The target is a bacterial CENP-V/GFA domain-containing protein.

Target sequence: MHTGSCLCGAVAFVVDGDLTPPNACHCGQCRKQSGHLWASTVTHQDNLNFTASETLGWYRASDIAKRGFCRACGSFLFWQHNDEDTIAISVGSLDEPTGLKLAQHIFVADKGDYYDIKDDLPQRAH

Starting minibinder: NPAIEEVLRKNRVVKKKARRVRKKAKREDPNLPRHPSQIRSYEQQIEALNRELARAVAAARAQ

Here is the predicted structure of the unmutated complex.
Amino acid sequence: MHTGSCLCGAVAFVVDGDLTPPNACHCGQCRKQSGHLWASTVTHQDNLNFTASETLGWYRASDIAKRGFCRACGSFLFWQHNDEDTIAISVGSLDEPTGLKLAQHIFVADKGDYYDIKDDLPQRAH
Amino acid sequence: NPAIEEVLRKNRVVKKKARRVRKKAKREDPNLPRHPSQIRSYEQQIEALNRELARAVAAARAQ
Repeated sequence: MHTGSCLCGAVAFVVDGDLTPPNACHCGQCRKQSGHLWASTVTHQDNLNFTASETLGWYRASDIAKRGFCRACGSFLFWQHNDEDTIAISVGSLDEPTGLKLAQHIFVADKGDYYDIKDDLPQRAH
Repeated sequence: NPAIEEVLRKNRVVKKKARRVRKKAKREDPNLPRHPSQIRSYEQQIEALNRELARAVAAARAQ
């Protein structure tokens, strides 16, 4: 079981289920929304239980996915493919201890120019 | 915490029922009950359980 929230606490949740090893996403949308790469973990959407969600907003940056955020503090919390039953959760929104370790980098072809990846984790172009 | 776990268990049951009804509605079965109102009833139950979950989490953190 994991708990988590946005920065201000107005979006809060409990995860009841397994979380995948986290991915660091380097795509341009993730960088614009988070300020850098965005690390996320995936679970079935039914495992995500909101204890507070009044300020939860969704932004549809494309026809294929939506991005969940707190309308009060701006925290980037969720990413979800339309019509899929899984949801990606910001690893940074989870209360510690998480029991999670970063496992790979994705969308490295879209990486920002201001940094280098220095670890030995697997990298995917997309 | 047993109180948190029991609320989560109830939440899983209601979510599973709601998912089953949504799958049947997608099959366009004319013999099913009115799917939008049944789904809304399950969503209301989930909202109530989420409020109970919030109270249980707050109580556990106060200890």

All structures and outcomes described here are computational predictions, not measurements.

## Variant 1: N1D

Against the starting design, our first reference, N1D is predicted to leave binding about the same. Neither Asn1 nor Asp1, at the binder's N-terminus, makes steady contact with the target, so the new negative charge has no evident partner. The reference stays.

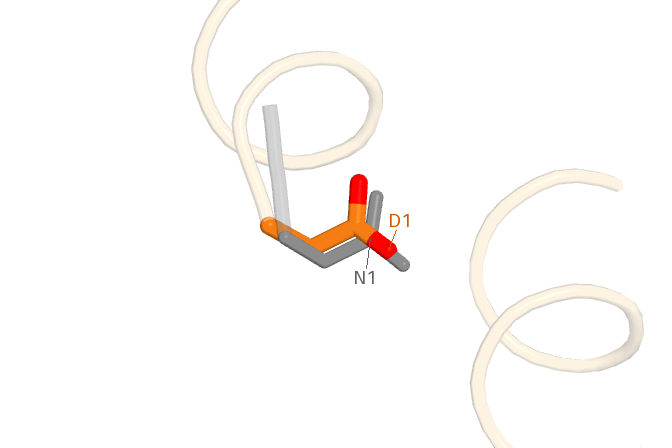
N1D has no target residue near enough to draw; close-ups show old side chains in gray, new ones in orange and any target residues in blue. In every panel, a dashed line is a polar contact in that particular model; the discussion ignores those that don't recur across predictions.

## Variant 2: K15I

Predicted affinity for the K15I variant goes down sharply. Lys15, in the binder's first helix, packs against target Asp46 and hydrogen-bonds to the backbone of Asp46 and Leu48 and to Asn49. With isoleucine, the binder cannot be placed reliably. A short, branched hydrocarbon offers none of those hydrogen bonds, which likely explains the loss.

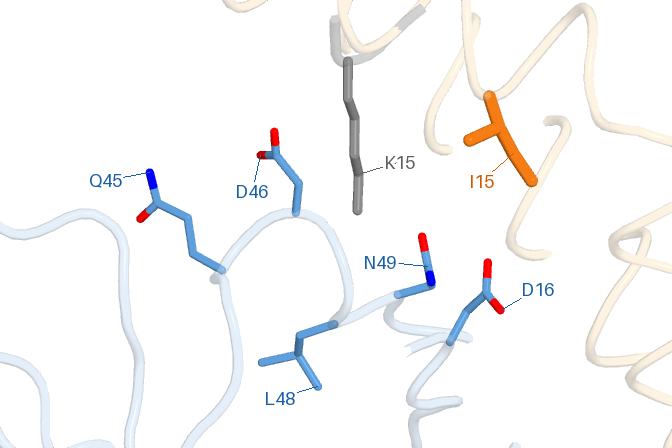
K15I, laid onto the reference pose, with target Asp16, Gln45, Asp46, Leu48 and Asn49.

## Variant 3: R34E

R34E gives a better predicted binder. Position 34, in the binder's second helix, has no steady target contact as arginine or glutamate, and elsewhere binder Leu8 stops packing against target Asn49. The contacts do not explain the gain, though reversing a charge in this very basic binder might help indirectly. This variant becomes the reference.

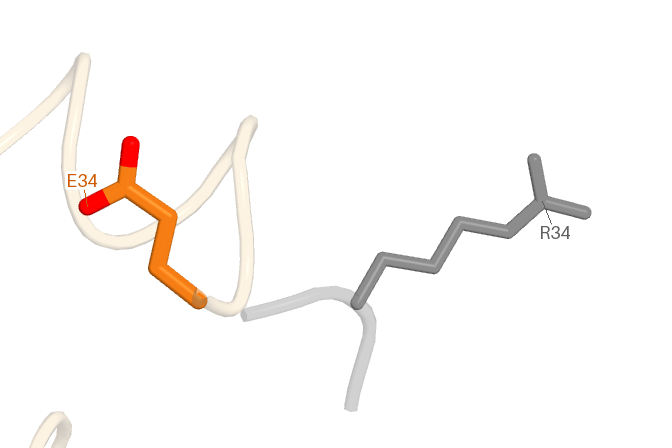
R34E, with the old binder laid onto the new pose and no target residue close enough to draw.

## Variant 4: R19N

For the R19N variant, binding to the target probably persists unchanged. Arg19, in the binder's first helix, forms a salt bridge with target Asp46, and Asn19 replaces it with a hydrogen bond. Binder Arg12 also gains hydrogen bonds to target Asn47 and the Asp16 backbone, which may compensate. A charge at position 19 appears dispensable, but the reference keeps arginine.

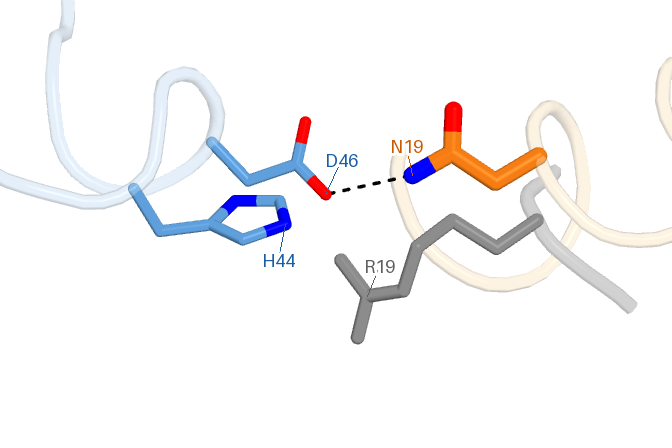
R19N beside target His44 and Asp46.

## Variant 5: A54M

Against the reference, A54M is predicted to make a much poorer binder. Ala54, in the binder's second helix, rests against Thr51 on a target strand. With methionine there, no dependable binding arrangement emerges. Alanine lets a helix lie close to a surface, and the longer side chain probably finds no room.

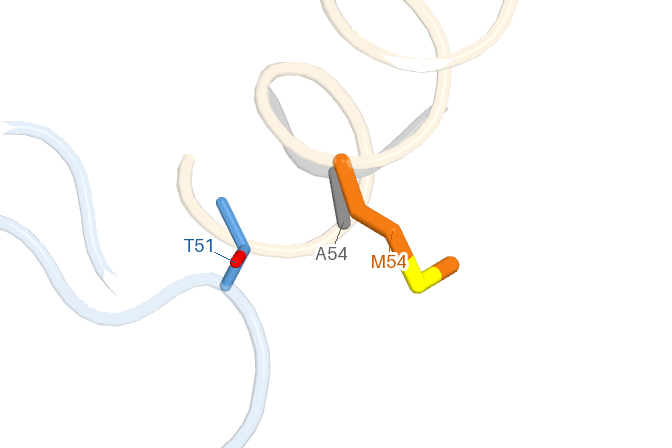
A54M next to target Thr51.

## Variant 6: I4L/R61M

Predicted affinity for the I4L/R61M variant falls steeply. In the reference, binder Ile4 packs against target Met1, while binder Arg61 hydrogen-bonds to target Thr3 and forms a salt bridge with Asp95. The variant's placement is uncertain. Leucine changes the shape at position 4 and methionine removes the charge at 61, and either could be responsible.

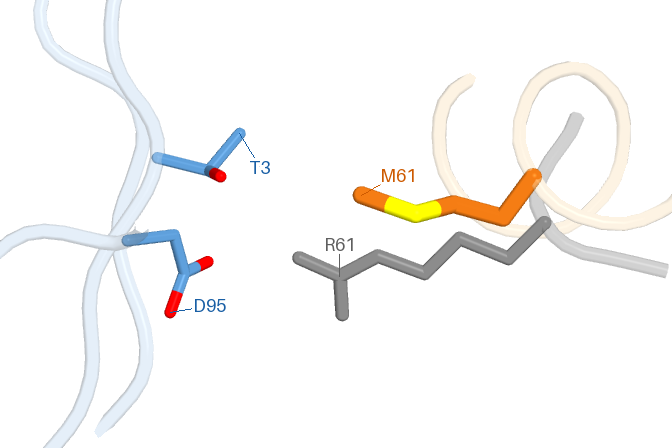
The R61M substitution with target Thr3 and Asp95.

## Variant 7: L8M/R12K

L8M/R12K yields a worse binder in the prediction. Both positions lie on the binder's first helix, where Leu8 packs against target Met1, Val14 and Asp16, and Arg12 forms a salt bridge with Asp16. Although the substitutions preserve hydrophobicity and charge, the modelled complex becomes unreliable. Side-chain shape may therefore matter at one or both positions.

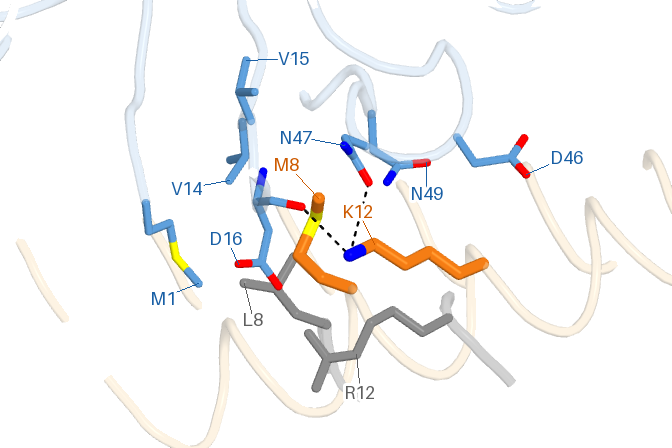
L8M/R12K among target Met1, Val14, Val15, Asp16, Asp46, Asn47 and Asn49.

## Variant 8: N11R

For the N11R variant, binding probably deteriorates severely. In the reference, Asn11 on the binder's first helix hydrogen-bonds to target Asn49. Arginine can also donate hydrogen bonds, yet this variant finds no convincing position on the target. Its bulky, charged tip may be hard to accommodate beside the neutral Asn49 and the binder's own Lys15.

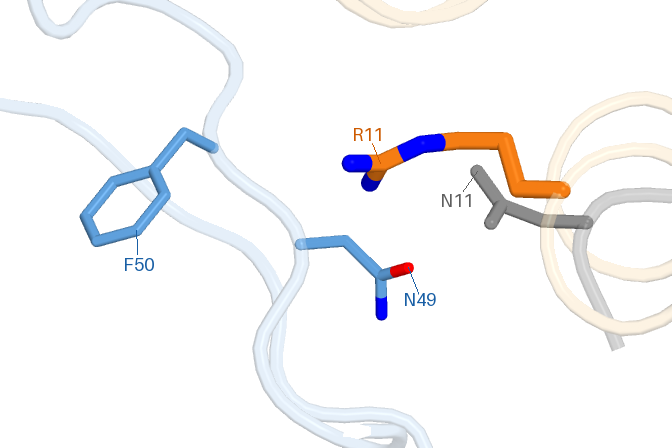
N11R near target Asn49 and Phe50.

## Variant 9: L8P

Compared with the reference, L8P is expected to leave the binder far weaker. Binder Leu8 covers target Met1, Val14 and Asp16, and with proline the predicted docking is no longer trustworthy. Proline has less reach and lacks the backbone NH that helical hydrogen bonding requires, so it plausibly harms both the packing and the first helix itself.

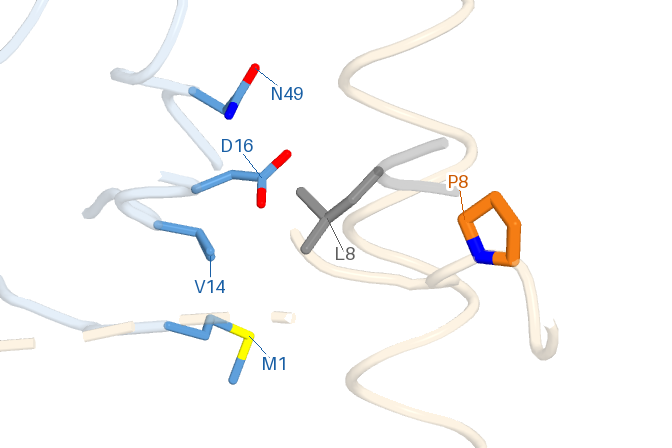
L8P, superposed on the reference pose, with target Met1, Val14, Asp16 and Asn49.

## Variant 10: K15H/R19H

Predicted affinity for the K15H/R19H variant goes down. Binder His15 still packs against target Asp46 but loses the lysine's hydrogen bonds to Asn49 and to the Asp46 and Leu48 backbone. Binder His19 loses the salt bridge to Asp46 and makes no lasting contact. Histidine is shorter than either original residue and mostly uncharged, which may explain both losses, though their shares cannot be separated.

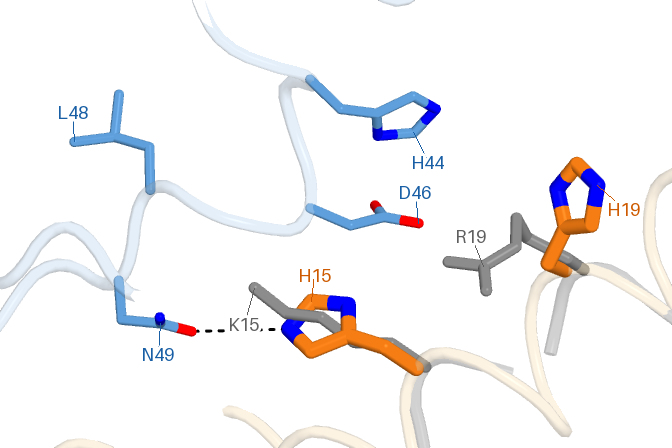
K15H/R19H facing target His44, Asp46, Leu48 and Asn49.

## Variant 11: N11M

N11M produces a better predicted binder. Binder Asn11 hydrogen-bonds to target Asn49, whereas Met11 packs against it. An exposed hydrogen bond competes with water and often contributes little, so covering the surface with a flexible, nonpolar side chain may be worth more. Since methionine is also long, arginine's trouble here probably comes from its charged tip. N11M joins R34E in the reference.

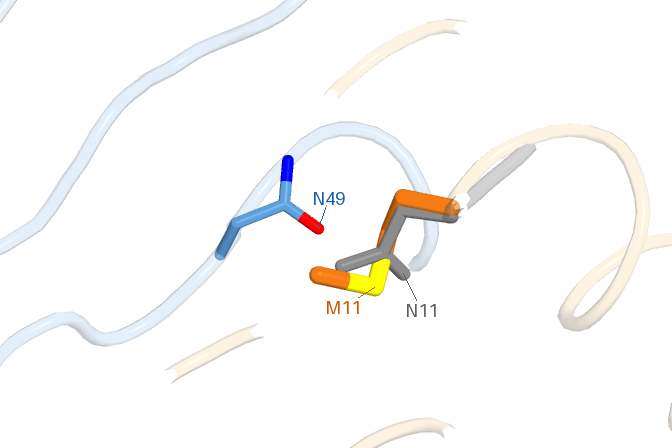
N11M alongside target Asn49.

## Variant 12: N1D/P36K

For the N1D/P36K variant, binding probably improves. Neither binder position touches the target steadily, before or after, so contacts offer no explanation. Replacing Pro36 might favor the second helix, and N1D alone made little difference earlier, but P36K is not tested by itself. Both substitutions are carried into the new reference.

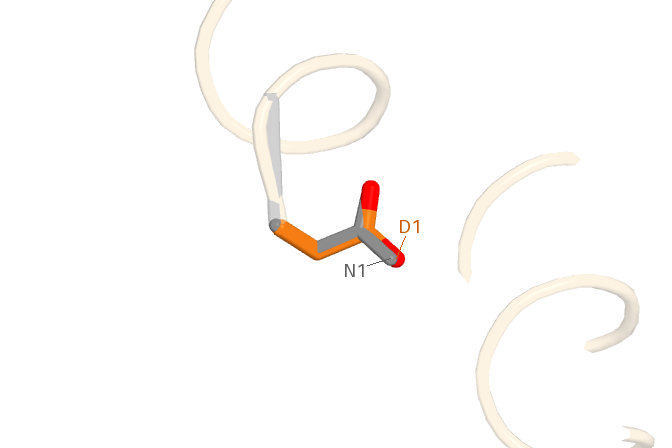
The N1D substitution, with no target residue within drawing range.

## Variant 13: M11N/K15Y

Against this reference, M11N/K15Y is predicted to give a much poorer binder, with no well-defined placement. The binder gives up Met11, which packs on target Asn49, and Lys15, which hydrogen-bonds to target Asp46, Leu48 and Asn49. Earlier designs dock with Asn11, so suspicion falls on tyrosine, whose rigid ring is unlikely to mimic lysine. Undoing N11M may add to the cost.

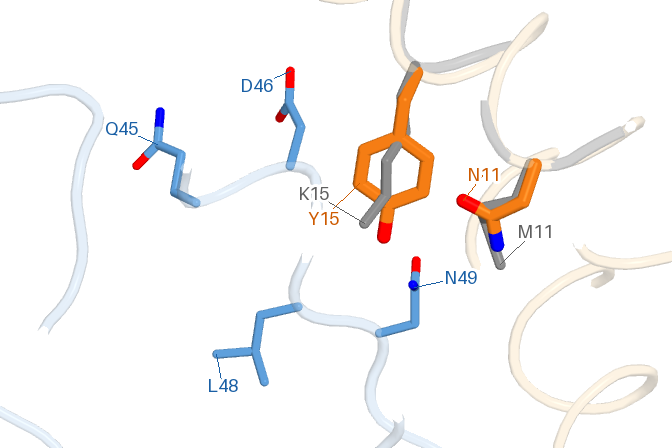
M11N/K15Y, overlaid on the reference pose, with target Gln45, Asp46, Leu48 and Asn49.

## Variant 14: L8E

Predicted affinity for the L8E variant drops greatly, and its position on the target is unresolved. Glutamate suits a helix, but in place of binder Leu8 it would put a negative charge against the target's nonpolar Met1 and Val14 and acidic Asp16. Poor solvation and charge repulsion are both likely penalties.

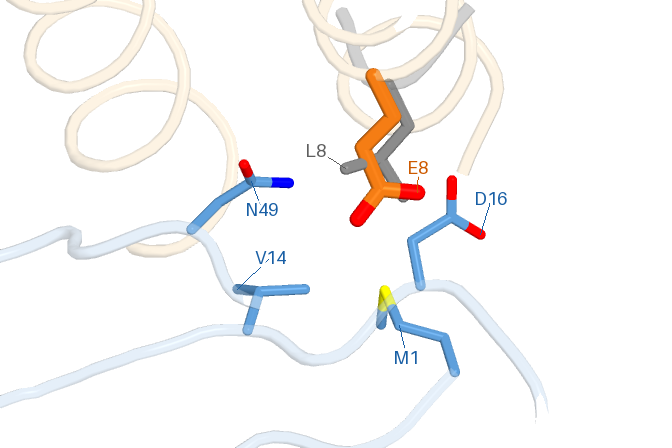
L8E with target Met1, Val14, Asp16 and Asn49.

## Variant 15: I4A/V57L

I4A/V57L makes a worse binder, as modelled. Shortening binder Ile4 removes its packing against target Met1. On the second helix, Val57 only grazes target Val14, and Leu57 merely brushes Met1, Val14 and Thr51. Elsewhere, binder Asn50 gains a hydrogen bond to the target's Phe50 backbone, but binder Arg12 stops packing against Asp16 and binder Arg61 loses its salt bridge to Asp95. The light new contacts apparently fail to offset these losses.

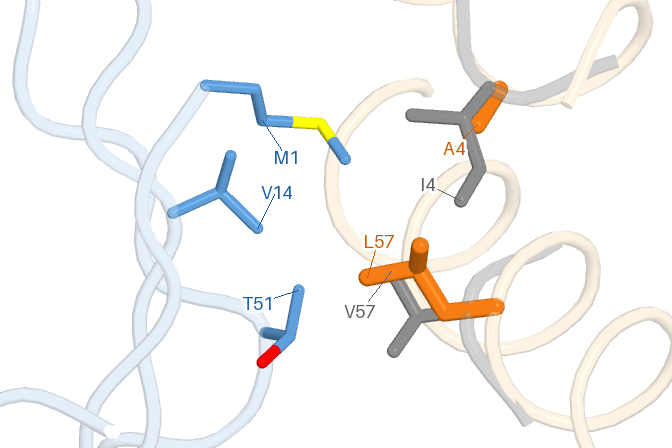
I4A/V57L around target Met1, Val14 and Thr51.

## Variant 16: L8M/R12K

For L8M/R12K, now made on the updated reference, binding probably deteriorates greatly. This time the contacts can be read. Binder Met8 packs against target Asp16 and Asn49, leaving Met1 and Val14, which leucine covers. Binder Lys12 keeps the salt bridge to Asp16 but loses arginine's packing there. Charge pairing alone seems insufficient, although neither substitution can be singled out.

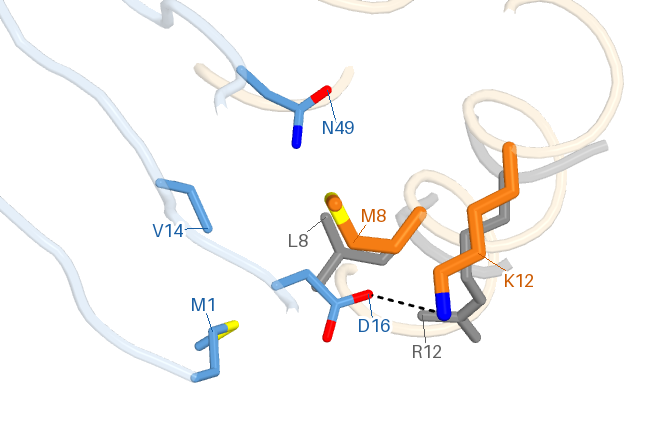
L8M/R12K beside target Met1, Val14, Asp16 and Asn49.

## Variant 17: L32N

Against the reference, L32N is predicted to leave binding essentially unchanged. Position 32 lies in the loop between the binder's helices, and neither residue engages the target steadily. That probably explains why a polar side chain is tolerated. The reference keeps leucine.

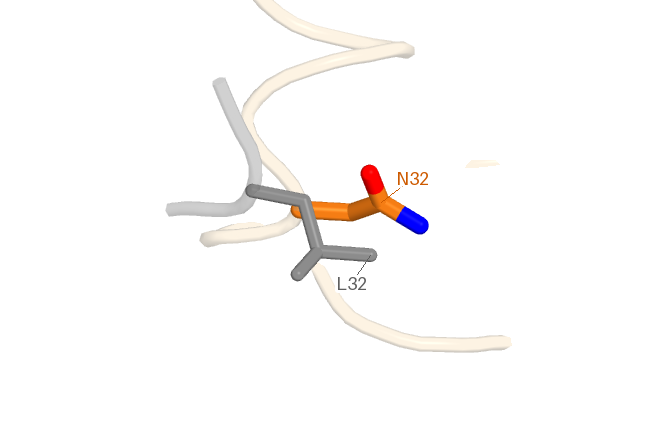
L32N, too far from the target for any of its residues to be drawn.

## Variant 18: N50L/L53Q

Predicted affinity for the N50L/L53Q variant goes down markedly, and no credible complex emerges. On the reference's second helix, Asn50 lightly touches target Asn49, Phe50 and Thr51, while Leu53 packs against target Val14 and Thr51. Glutamine would bring a polar amide into that packing, a plausible cause, but leucine at position 50 could also fit badly.

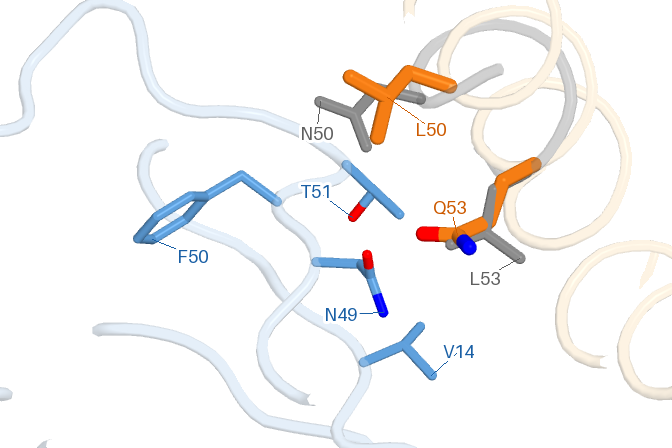
N50L/L53Q opposite target Val14, Asn49, Phe50 and Thr51.

## Variant 19: R12H/K15R

R12H/K15R gives a far worse predicted binder. At binder position 12, histidine makes a hydrogen bond to target Asp16 in place of arginine's salt bridge and packing. Binder Arg15 keeps the packing on target Asp46 and the hydrogen bonds to its backbone and to Asn49. It also adds a salt bridge to Asp46, but loses the Leu48 backbone bond. The weakened Asp16 contact, the lost backbone bond or both may outweigh the new ion pair.

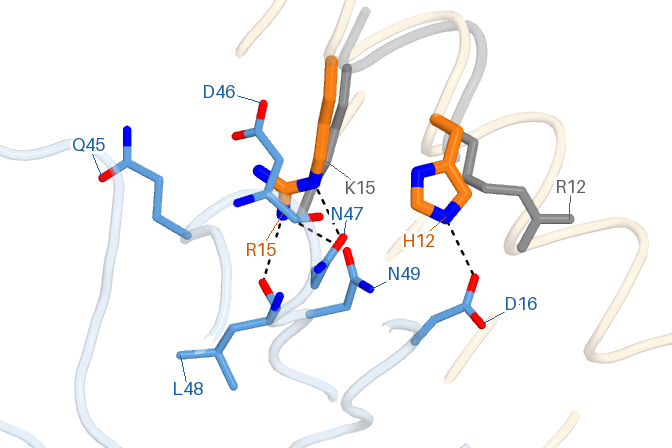
R12H/K15R with target Asp16, Gln45, Asp46, Asn47, Leu48 and Asn49.

## The final design

The best design is variant 12, which carries N1D/N11M/R34E/P36K. It is predicted to bind far better than the starting design, with a confidently modelled interface.

Final sequence: DPAIEEVLRKMRVVKKKARRVRKKAKREDPNLPEHKSQIRSYEQQIEALNRELARAVAAARAQ

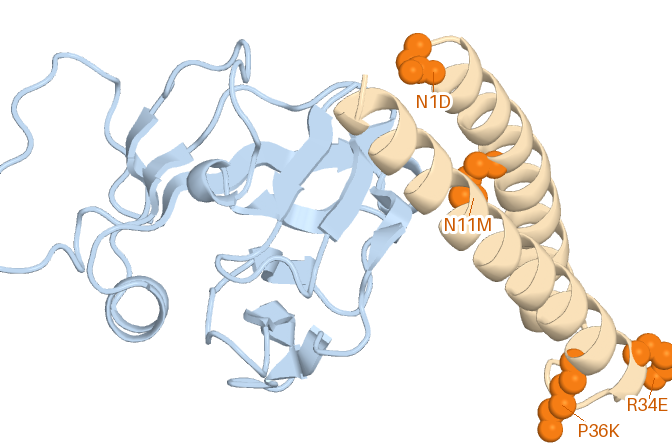
The final complex, with the target in pale blue, the binder in pale orange and side chains that differ from the start as orange spheres.

## What the target wants

The predictions favor a first helix that combines nonpolar packing with well-placed positive charges. Binder Ile4 and Leu8 cover target Met1, with Leu8 also reaching Val14 and Asp16, and the uncharged Met11 lies against Asn49. Binder Arg12 both pairs with and packs against target Asp16. Binder Lys15 hydrogen-bonds to target Asn49 and the backbone of Asp46 and Leu48, and every variant replacing it fares worse. Position 19 appears more forgiving, reaching target Asp46 with either arginine or asparagine.

On the second helix, the predictions favor keeping hydrophobic Leu53 against target Val14 and Thr51, small Ala54 against Thr51, and Arg61 paired with Asp95, though positions 53 and 61 are changed only alongside others.

They argue against proline or an acid at binder position 8, arginine at 11, bulk at 54, and assuming that similar side chains are interchangeable at 8, 12 and 15. Away from the interface, they favor Glu34 and the Asp1/Lys36 combination, for reasons the contacts do not reveal.